# A nanobody against 4-hydroxybenzoyl-CoA thioesterase

The target was a bacterial enzyme, 4-hydroxybenzoyl-CoA thioesterase. The site comprised a helix near its C-terminus, the hydrophobic tail beyond it, a neighbouring strand and nearby patches from earlier in the chain.

Target sequence: MSEPRPQPGRRADFLHFHAIPTRWMDNDVYGHVNNVVYYSWFDTAVNHYLVQQGALDIEHGEVIGLVIETQCNYFASVAFPDLIEVGVRVAHLGRSSVRYELGIFKAGEESAAARGHFVHVYVDRASRRPVALPEALRAALMPLTLLMPG

Starting nanobody: QVQLQESGGGLVQPGSSLRLSCAASGFTGDYEIMHWVRQAPGKGPEWVSSIMLEESITNYATSVKGRFSISRDNPSKTLYLQMNSLRPEDSAVYYCAAIDLDESDDSDNYPNYRGQGTQVTVSS

The predicted pose of the binder on its target:
């Protein structure tokens, strides 16, 4: 079999969600949220979670995440004033890297409007060399590794 | 094959305690993360607690922090969830799940093993 086509999946594929209201300016001239905004939602959802869990100190933390890869597939349009919910899970937990899987859901819908991934490499802030994930970061990521099979 | 079996559920009154157990068998490698997840009727699954076994790192959902305690007996490989000060909203089927990080090094997803669940009902 060739590689399967990307599928929107379901809300049940995720246990953690972050709500983000769309903005007036997110709509492009065709009346839908421009695809570049979706990447800002991925970034916001992941980093908001880490800050909320005490795993990321933006100003003083010695370890920071650098994006090395991101990708998004689109299944349905989103438009202002939709409220979206970003589902977050961890698909791969490496020594210094994390692959996050993201799902964009319009509030109240079970099928994703978009799915994508976000790969971070965690590095020392000063040297920018990869480092092992700190304990607080590993603790925060543990719940996101859970996948409830159907 | 990996098998997980939960036990220790029951019908109890609010304010009571219960200890759930999860026995694991059939693992061929080291599993490094175990979870407790619960599901109430008509609701989606809710993550409850996790433990990363080698570092003994634990984490809890806000709704249960301070009342529930996750632990594991390393010799028997049995996972426990001590549930204190139970409330009616804790009523659910409780499942344990295990993640084998070594098997996920080259794949998009970790293997995720789950038992059949044990019912907890908190009712006056």
């Amino acid at each position: 079999m060739s590689e399967p086509r990307p599928q929107p999946g379901r809300r049940a594929d995720f246990l953690h969600f972050h709500a983000i209201p769309t903005r007036w300016m997110d709509n492009d001239v065709y009346g839908h949220v421009n695809n570049v905004v979706y990447y800002s939602w991925f970034d916001t959802a992941v980093n908001h979670y880490l800050v909320q869990q005490g795993a990321l100190d933006i100003e003083h933390g010695e370890v920071i995440g650098l994006v090395i890869e991101t990708q998004c597939n689109y299944f349905a349009s989103v438009a202002f004033p939709d409220l979206i919910e970003v589902g977050v899970r961890v698909a791969h937990l490496g020594r210094s890297s994390v692959r996050y899987e993201l799902g964009i859901f319009k509030a109240g819908e079970e099928s994703a409007a978009a799915r994508g991934h976000f790969v971070h490499v965690y590095v020392d802030r000063a040297s920018r060399r990869p480092v092992a994930l700190p304990e607080a970061l590993r603790a925060a990521l543990m719940p996101l590794t859970l996948l409830m099979p159907g | 094959q990996v098998q997980l079996q939960e036990s220790g559920g029951g019908l109890v009154q609010p304010g009571s305690s219960l200890r759930l157990s999860c026995a694991a068998s059939g693992f061929t490698g080291d599993y490094e993360i175990m979870h407790w997840v619960r599901q109430a009727p008509g609701k989606g699954p809710e993550w409850v607690s996790s433990i990363m076994l080698e570092e003994s790192i634990t984490n809890y959902a806000t709704s249960v922090k301070g009342r529930f305690s996750i632990s594991r007996d390393n010799p028997s490989k049995t996972l426990y969830l001590q549930m204190n000060s139970l409330r009616p909203e804790d009523s659910a089927v409780y499942y344990c799940a295990a993640i084998d990080l070594d098997e996920s090094d080259d794949s998009d997803n970790y293997p995720n093993y789950r038992g059949q669940g044990t019912q907890v009902t908190v009712s006056s």

Numbering is sequential along each chain, with no antibody scheme applied. All structures and the effects of all swaps were computed, not measured.

Initially, binder I33, S50 and M52 gathered around target M142 on the helix, while framework residues V37, P45 and R114 met target M148 in the tail. Each variant was built on the working design, the best so far, and compared with it.

## The CDR2 and CDR3 flanks

The I57N and N59L swaps severely compromised predicted affinity. Binder I57 had rested against target E135 and A139, and binder N59 had hydrogen-bonded to the A139 backbone. The variant could not be placed reliably, perhaps because both interactions were disturbed, and was dropped.

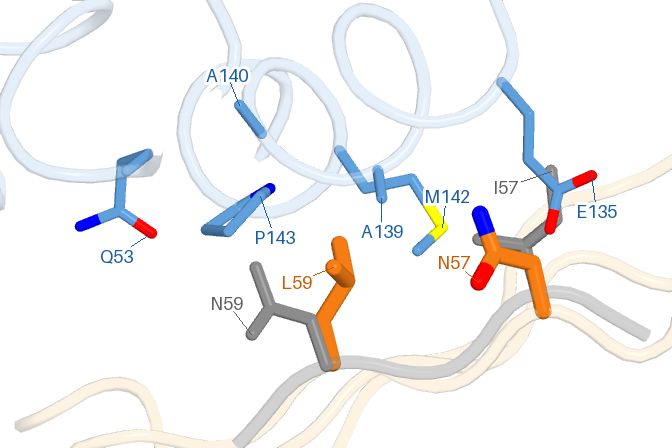
I57N and N59L are overlaid on the earlier pose near target E135 and A139, with old side chains gray, new ones orange and target residues blue. Here and below, any dashes link polar atoms that lie close in one sampled model; the discussion ignores those that don't recur across predictions.

Per the model, D105E, D108Y and N112H probably left affinity about unchanged. Binder Y108 reached target R99, and H112 moved a hydrogen bond from the backbone of target L147 to that of T145. Lost packing against target L15, L93 and M148 may have offset any benefit. The starting design stayed.

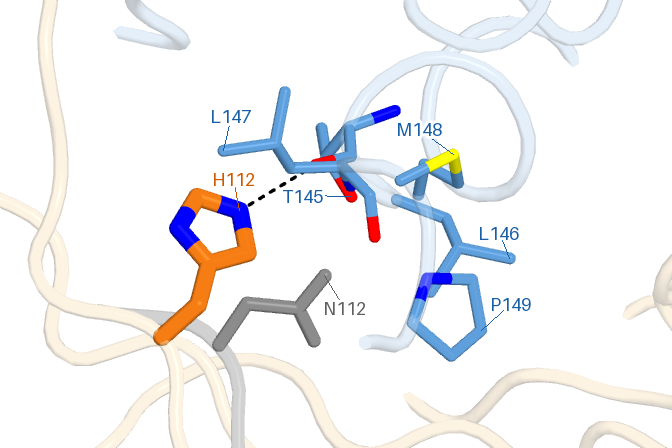
N112H is shown beside target T145, L146 and L147.

With I99T and D108Y installed, the nanobody was predicted to be a superior binder, and it became the working design. Binder I99 had only grazed target T145, whereas the smaller threonine settled against M142. Binder Y108 had no stable contact, which points toward T99, although neither swap was tested alone.

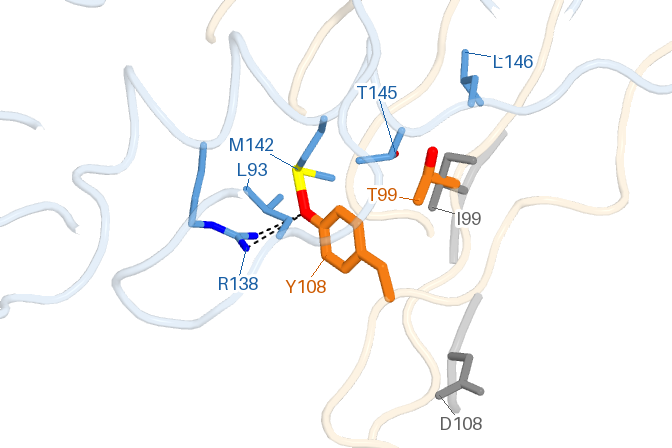
I99T and D108Y appear near target L93, M142 and T145, with the old binder overlaid on the new pose.

The S50L and Y108F swaps sharply reduced predicted affinity and were discarded. Binder S50 had brushed target P143, while Y108 had lacked a regular partner. No reliable pose emerged, but leucine may have been too bulky so near the helix.

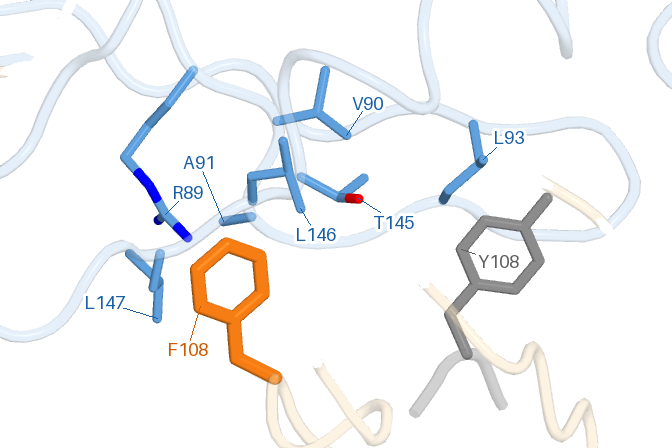
Y108F is overlaid on the earlier pose near target A91, L93 and T145.

According to the model, M52S and Y110R probably lowered affinity, so neither was kept. Binder M52 had leaned on target A139; serine only skimmed M142, and the new arginine hardly reached target L147. The pose shifted, costing binder P45 its packing and W47 its backbone hydrogen bond with target L15.

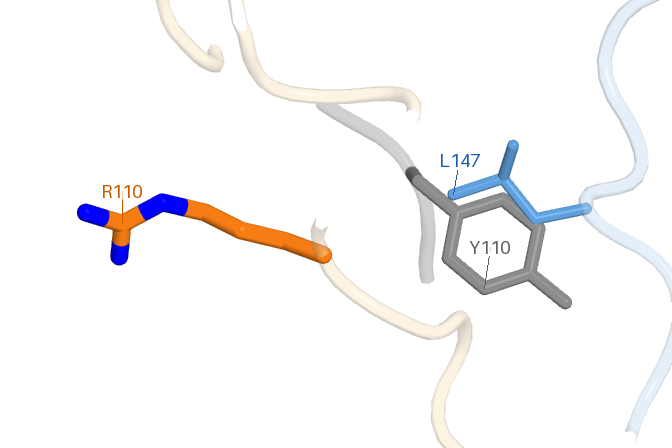
Y110R appears beside target L147, with the old binder overlaid on the new pose.

## CDR1 and the target helix

Carrying E32Y, S50L and I57L, the nanobody was expected to be a far inferior binder. Tyrosine removed the charge behind binder E32's salt bridge to target R138, and the leucines reshaped CDR2 beside the helix. With no dependable pose, the cause remained unclear.

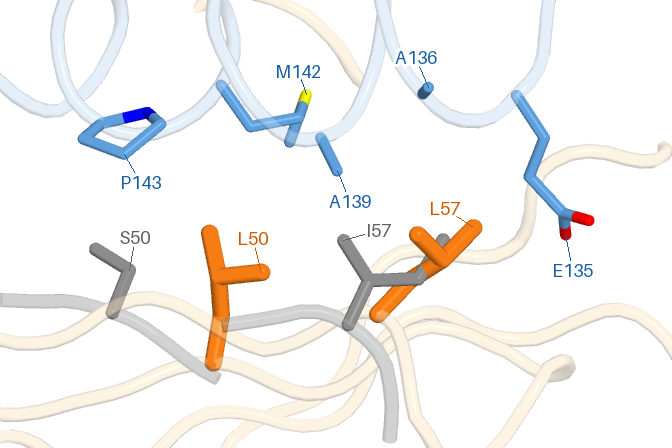
I57L and S50L are shown near target E135, A139 and P143.

The E32F, I33V and S50R swaps also badly compromised predicted affinity. They removed the same charge, shortened a side chain touching target M142 and put a long, charged one near P143. The complex again could not be modelled confidently, consistent with crowding at binder position 50.

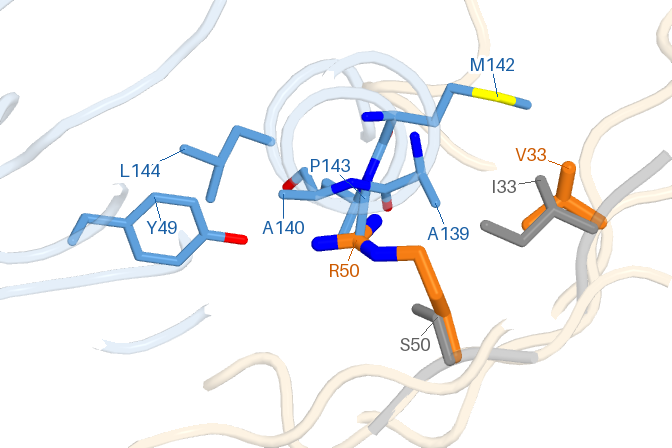
S50R and I33V are overlaid on the earlier pose near target M142 and P143.

Per the model, E32I, M52S and Y108D probably lowered affinity greatly. Binder positions 32 and 52 let go of target R138 and A139, respectively. The restored aspartate hydrogen-bonded to the backbone of target L93, apparently too little to compensate.

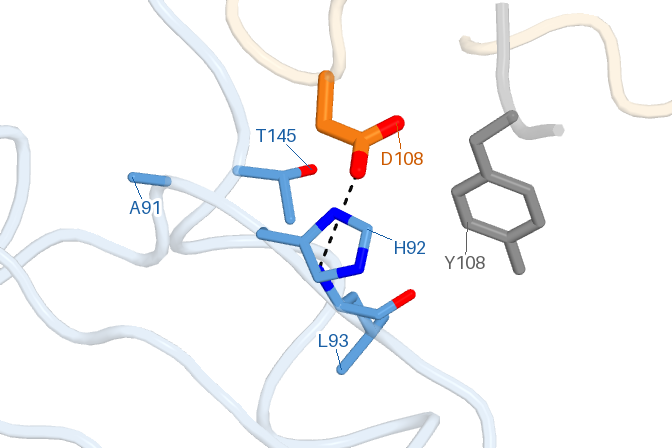
Y108D appears near target H92 and L93, with the old binder overlaid on the new pose.

With I33N, T99H and Y108A, predicted binding was far weaker, and the working design again stood. Binder H99 touched target M142 and L146 and hydrogen-bonded to T145, but polar N33 nearly lost M142. Giving up hydrophobic cover on that methionine may have outweighed the added contacts.

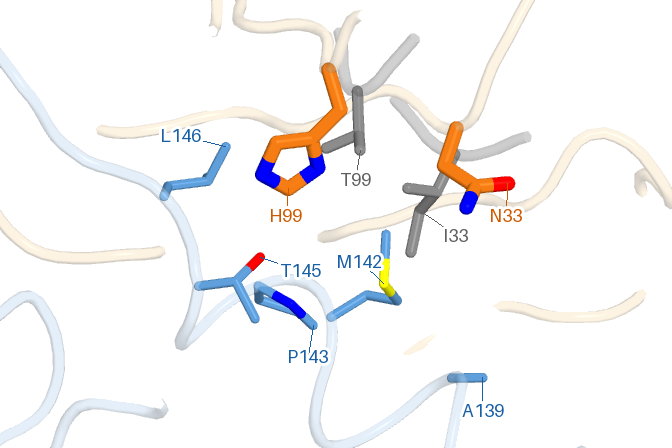
T99H and I33N are shown around target M142, T145 and L146.

The I33V and S107E swaps boosted predicted affinity and were carried forward. Valine kept a hydrophobic contact with target M142, and glutamate lay against target H92, where serine had held no lasting contact. Binder Y110 also gained a hydrogen bond to target R138. Either swap could have been responsible.

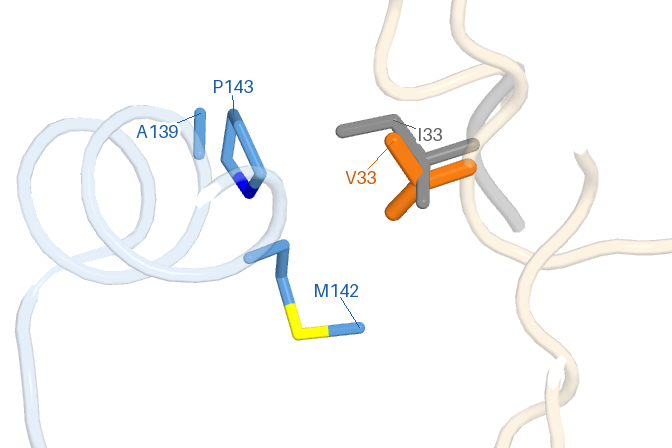
I33V is shown beside target A139, M142 and P143.

In the model, V33Y, T99Q and Y110F made little difference to affinity and were not adopted. Binder Y33 still met target M142, while Q99 turned to T145 and L146. Binder F110 retained its packing but lacked the hydroxyl to bond with target R138, which also lost its salt bridge to binder E32. Gains and losses seemed to cancel.

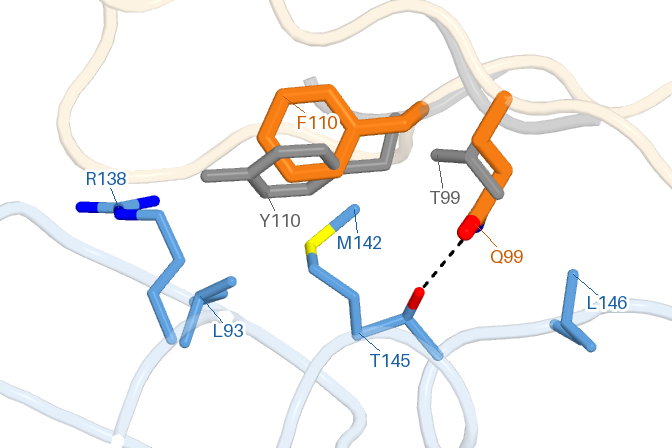
Y110F and T99Q are shown among target L93, R138, M142 and T145.

With E32V and V33Y installed, the nanobody was predicted to be a roughly equivalent binder, leaving the working design unchanged. Valine gave up the salt bridge to target R138, while tyrosine spread across A139 and M142. That bridge therefore appeared dispensable, at least alongside the larger ring.

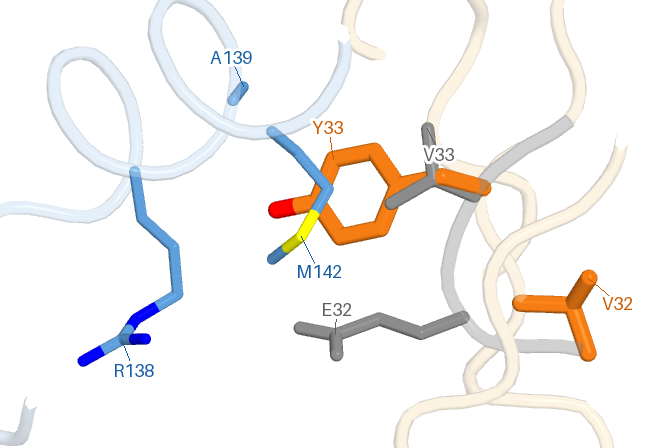
V33Y and E32V are shown beside target R138, A139 and M142.

## The tail and the rim of the site

The E107P and N112F swaps greatly weakened predicted binding and were rejected. Binder E107 had contacted target H92, and N112 had contacted target L146. Proline may have distorted CDR3, or phenylalanine crowded the tail, but no trustworthy pose was available to distinguish these ideas.

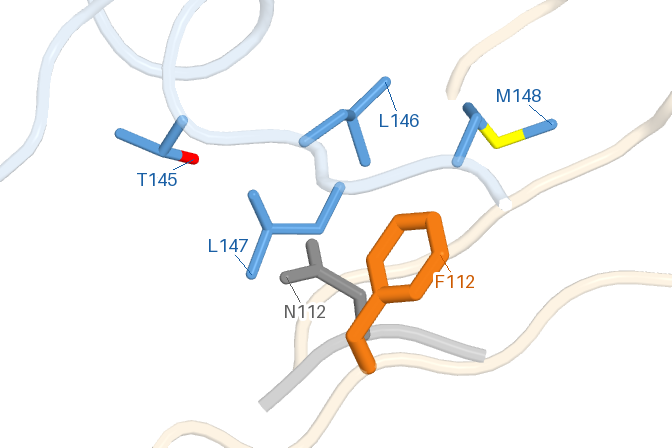
N112F is overlaid on the earlier pose near target L146, L147 and M148.

Per the model, M52L, E55P and Y110Q probably lowered affinity, and they were set aside. Binder L52 kept target A139 but lost R138, while P55 still touched target E135. Glutamine surrendered the tyrosine's packing on target L93 and M142 and its hydrogen bond to R138, a plausible source of the decline.

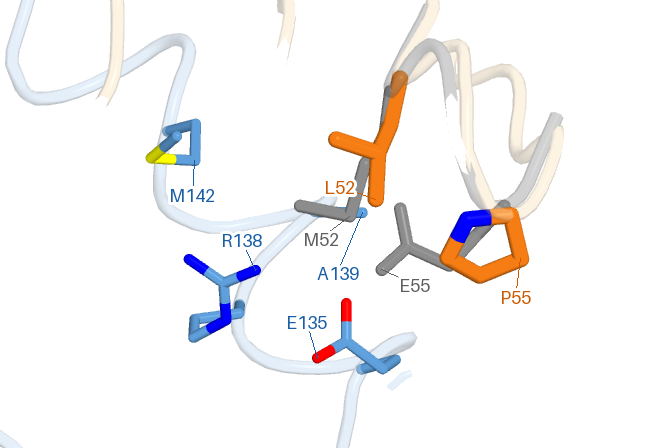
M52L and E55P are shown near target E135, R138 and A139.

## Around the target's R138

With Y31D, V33Y and D106E, the nanobody was expected to bind more tightly, and it became the working design. Binder position 31, previously unengaged, formed a salt bridge with target R138. Binder Y33 hydrogen-bonded to that arginine and covered A139 and M142, while binder E32 and Y110 lost their bonds to it. Binder E106 merely grazed target R95. Since V33Y had twice appeared without a net gain, its pairing with D31 may have mattered.

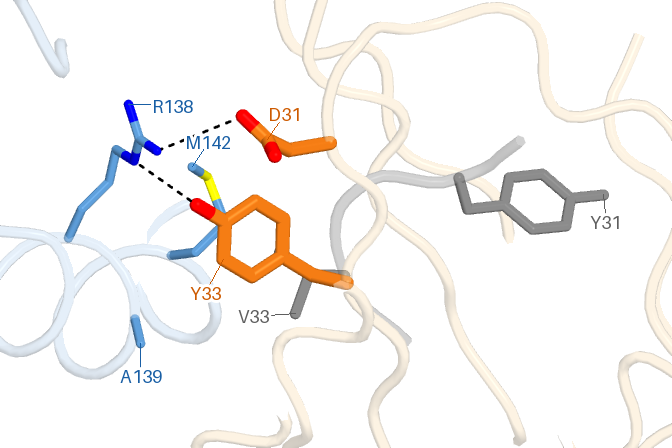
V33Y and Y31D are shown beside target R138, A139 and M142.

The Y33W, E103D and E106G swaps heavily compromised predicted affinity and were dropped. Tryptophan still covered target A139 and M142 but made no hydrogen bond to R138. The shorter binder D103 lost its salt bridge to that arginine, as did D31, suggesting that packing could not replace the polar network. Glycine may also have loosened CDR3.

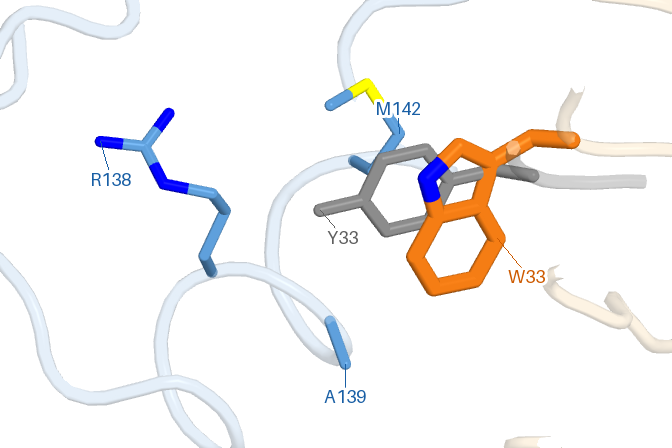
Y33W is shown against target R138, A139 and M142.

By the model's estimate, S50M and Y108S probably cut affinity steeply, and neither was retained. Binder S50 had rested on target P143, and Y108 by now lay across target L93, G94 and R95 and hydrogen-bonded to R138. No reliable pose remained; crowding by methionine and loss of the ring were both plausible causes.

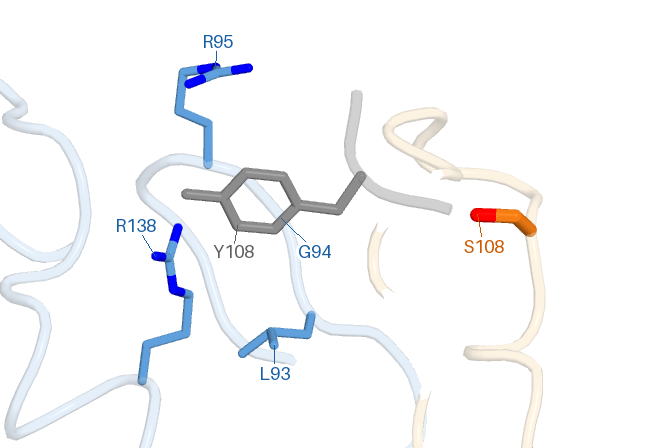
Y108S is overlaid on the earlier pose near target L93, G94, R95 and R138.

## The whole interface

The best design carried Y31D, I33Y, I99T, D106E, S107E and D108Y relative to the start. It was predicted to bind far better, with a confidently modelled interface.

Final nanobody: QVQLQESGGGLVQPGSSLRLSCAASGFTGDDEYMHWVRQAPGKGPEWVSSIMLEESITNYATSVKGRFSISRDNPSKTLYLQMNSLRPEDSAVYYCAATDLDESDEEYNYPNYRGQGTQVTVSS

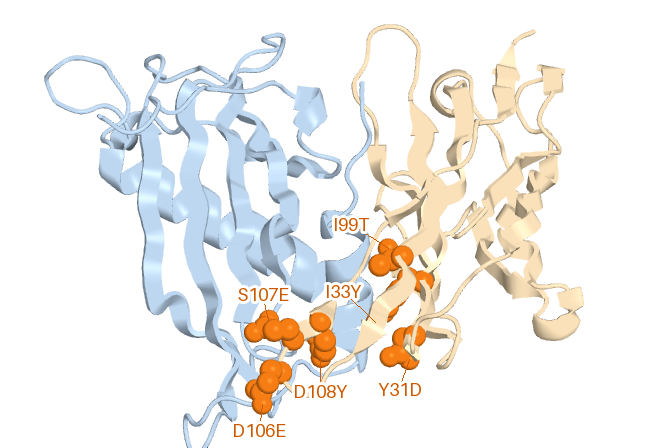
The final complex shows the target in pale blue and the binder in pale orange, with side chains that differ from the start as orange spheres.

The predictions favored a binder that surrounded target M142 with nonpolar surface and offered R138 several polar partners. Binder Y33, H35, T99, L101 and Y110 enclosed the methionine, while acidic D31 and E103 and tyrosines 33 and 108 engaged the arginine. Tyrosine seemed to suit positions 33, 108 and 110 because it could both pack and hydrogen-bond. Hydrophobic binder M52 and I57 covered target A139, and framework V37, P45 and W47 met a patch including target L15, P143 and M148.

The predictions disfavored every variant that enlarged binder S50, replaced M52 or I57, removed Y108, or put a nonaromatic residue at 110. They also disfavored variants that stripped R138 of several partners or placed asparagine at binder position 33. These swaps always came in combinations, so each preference remains an inference.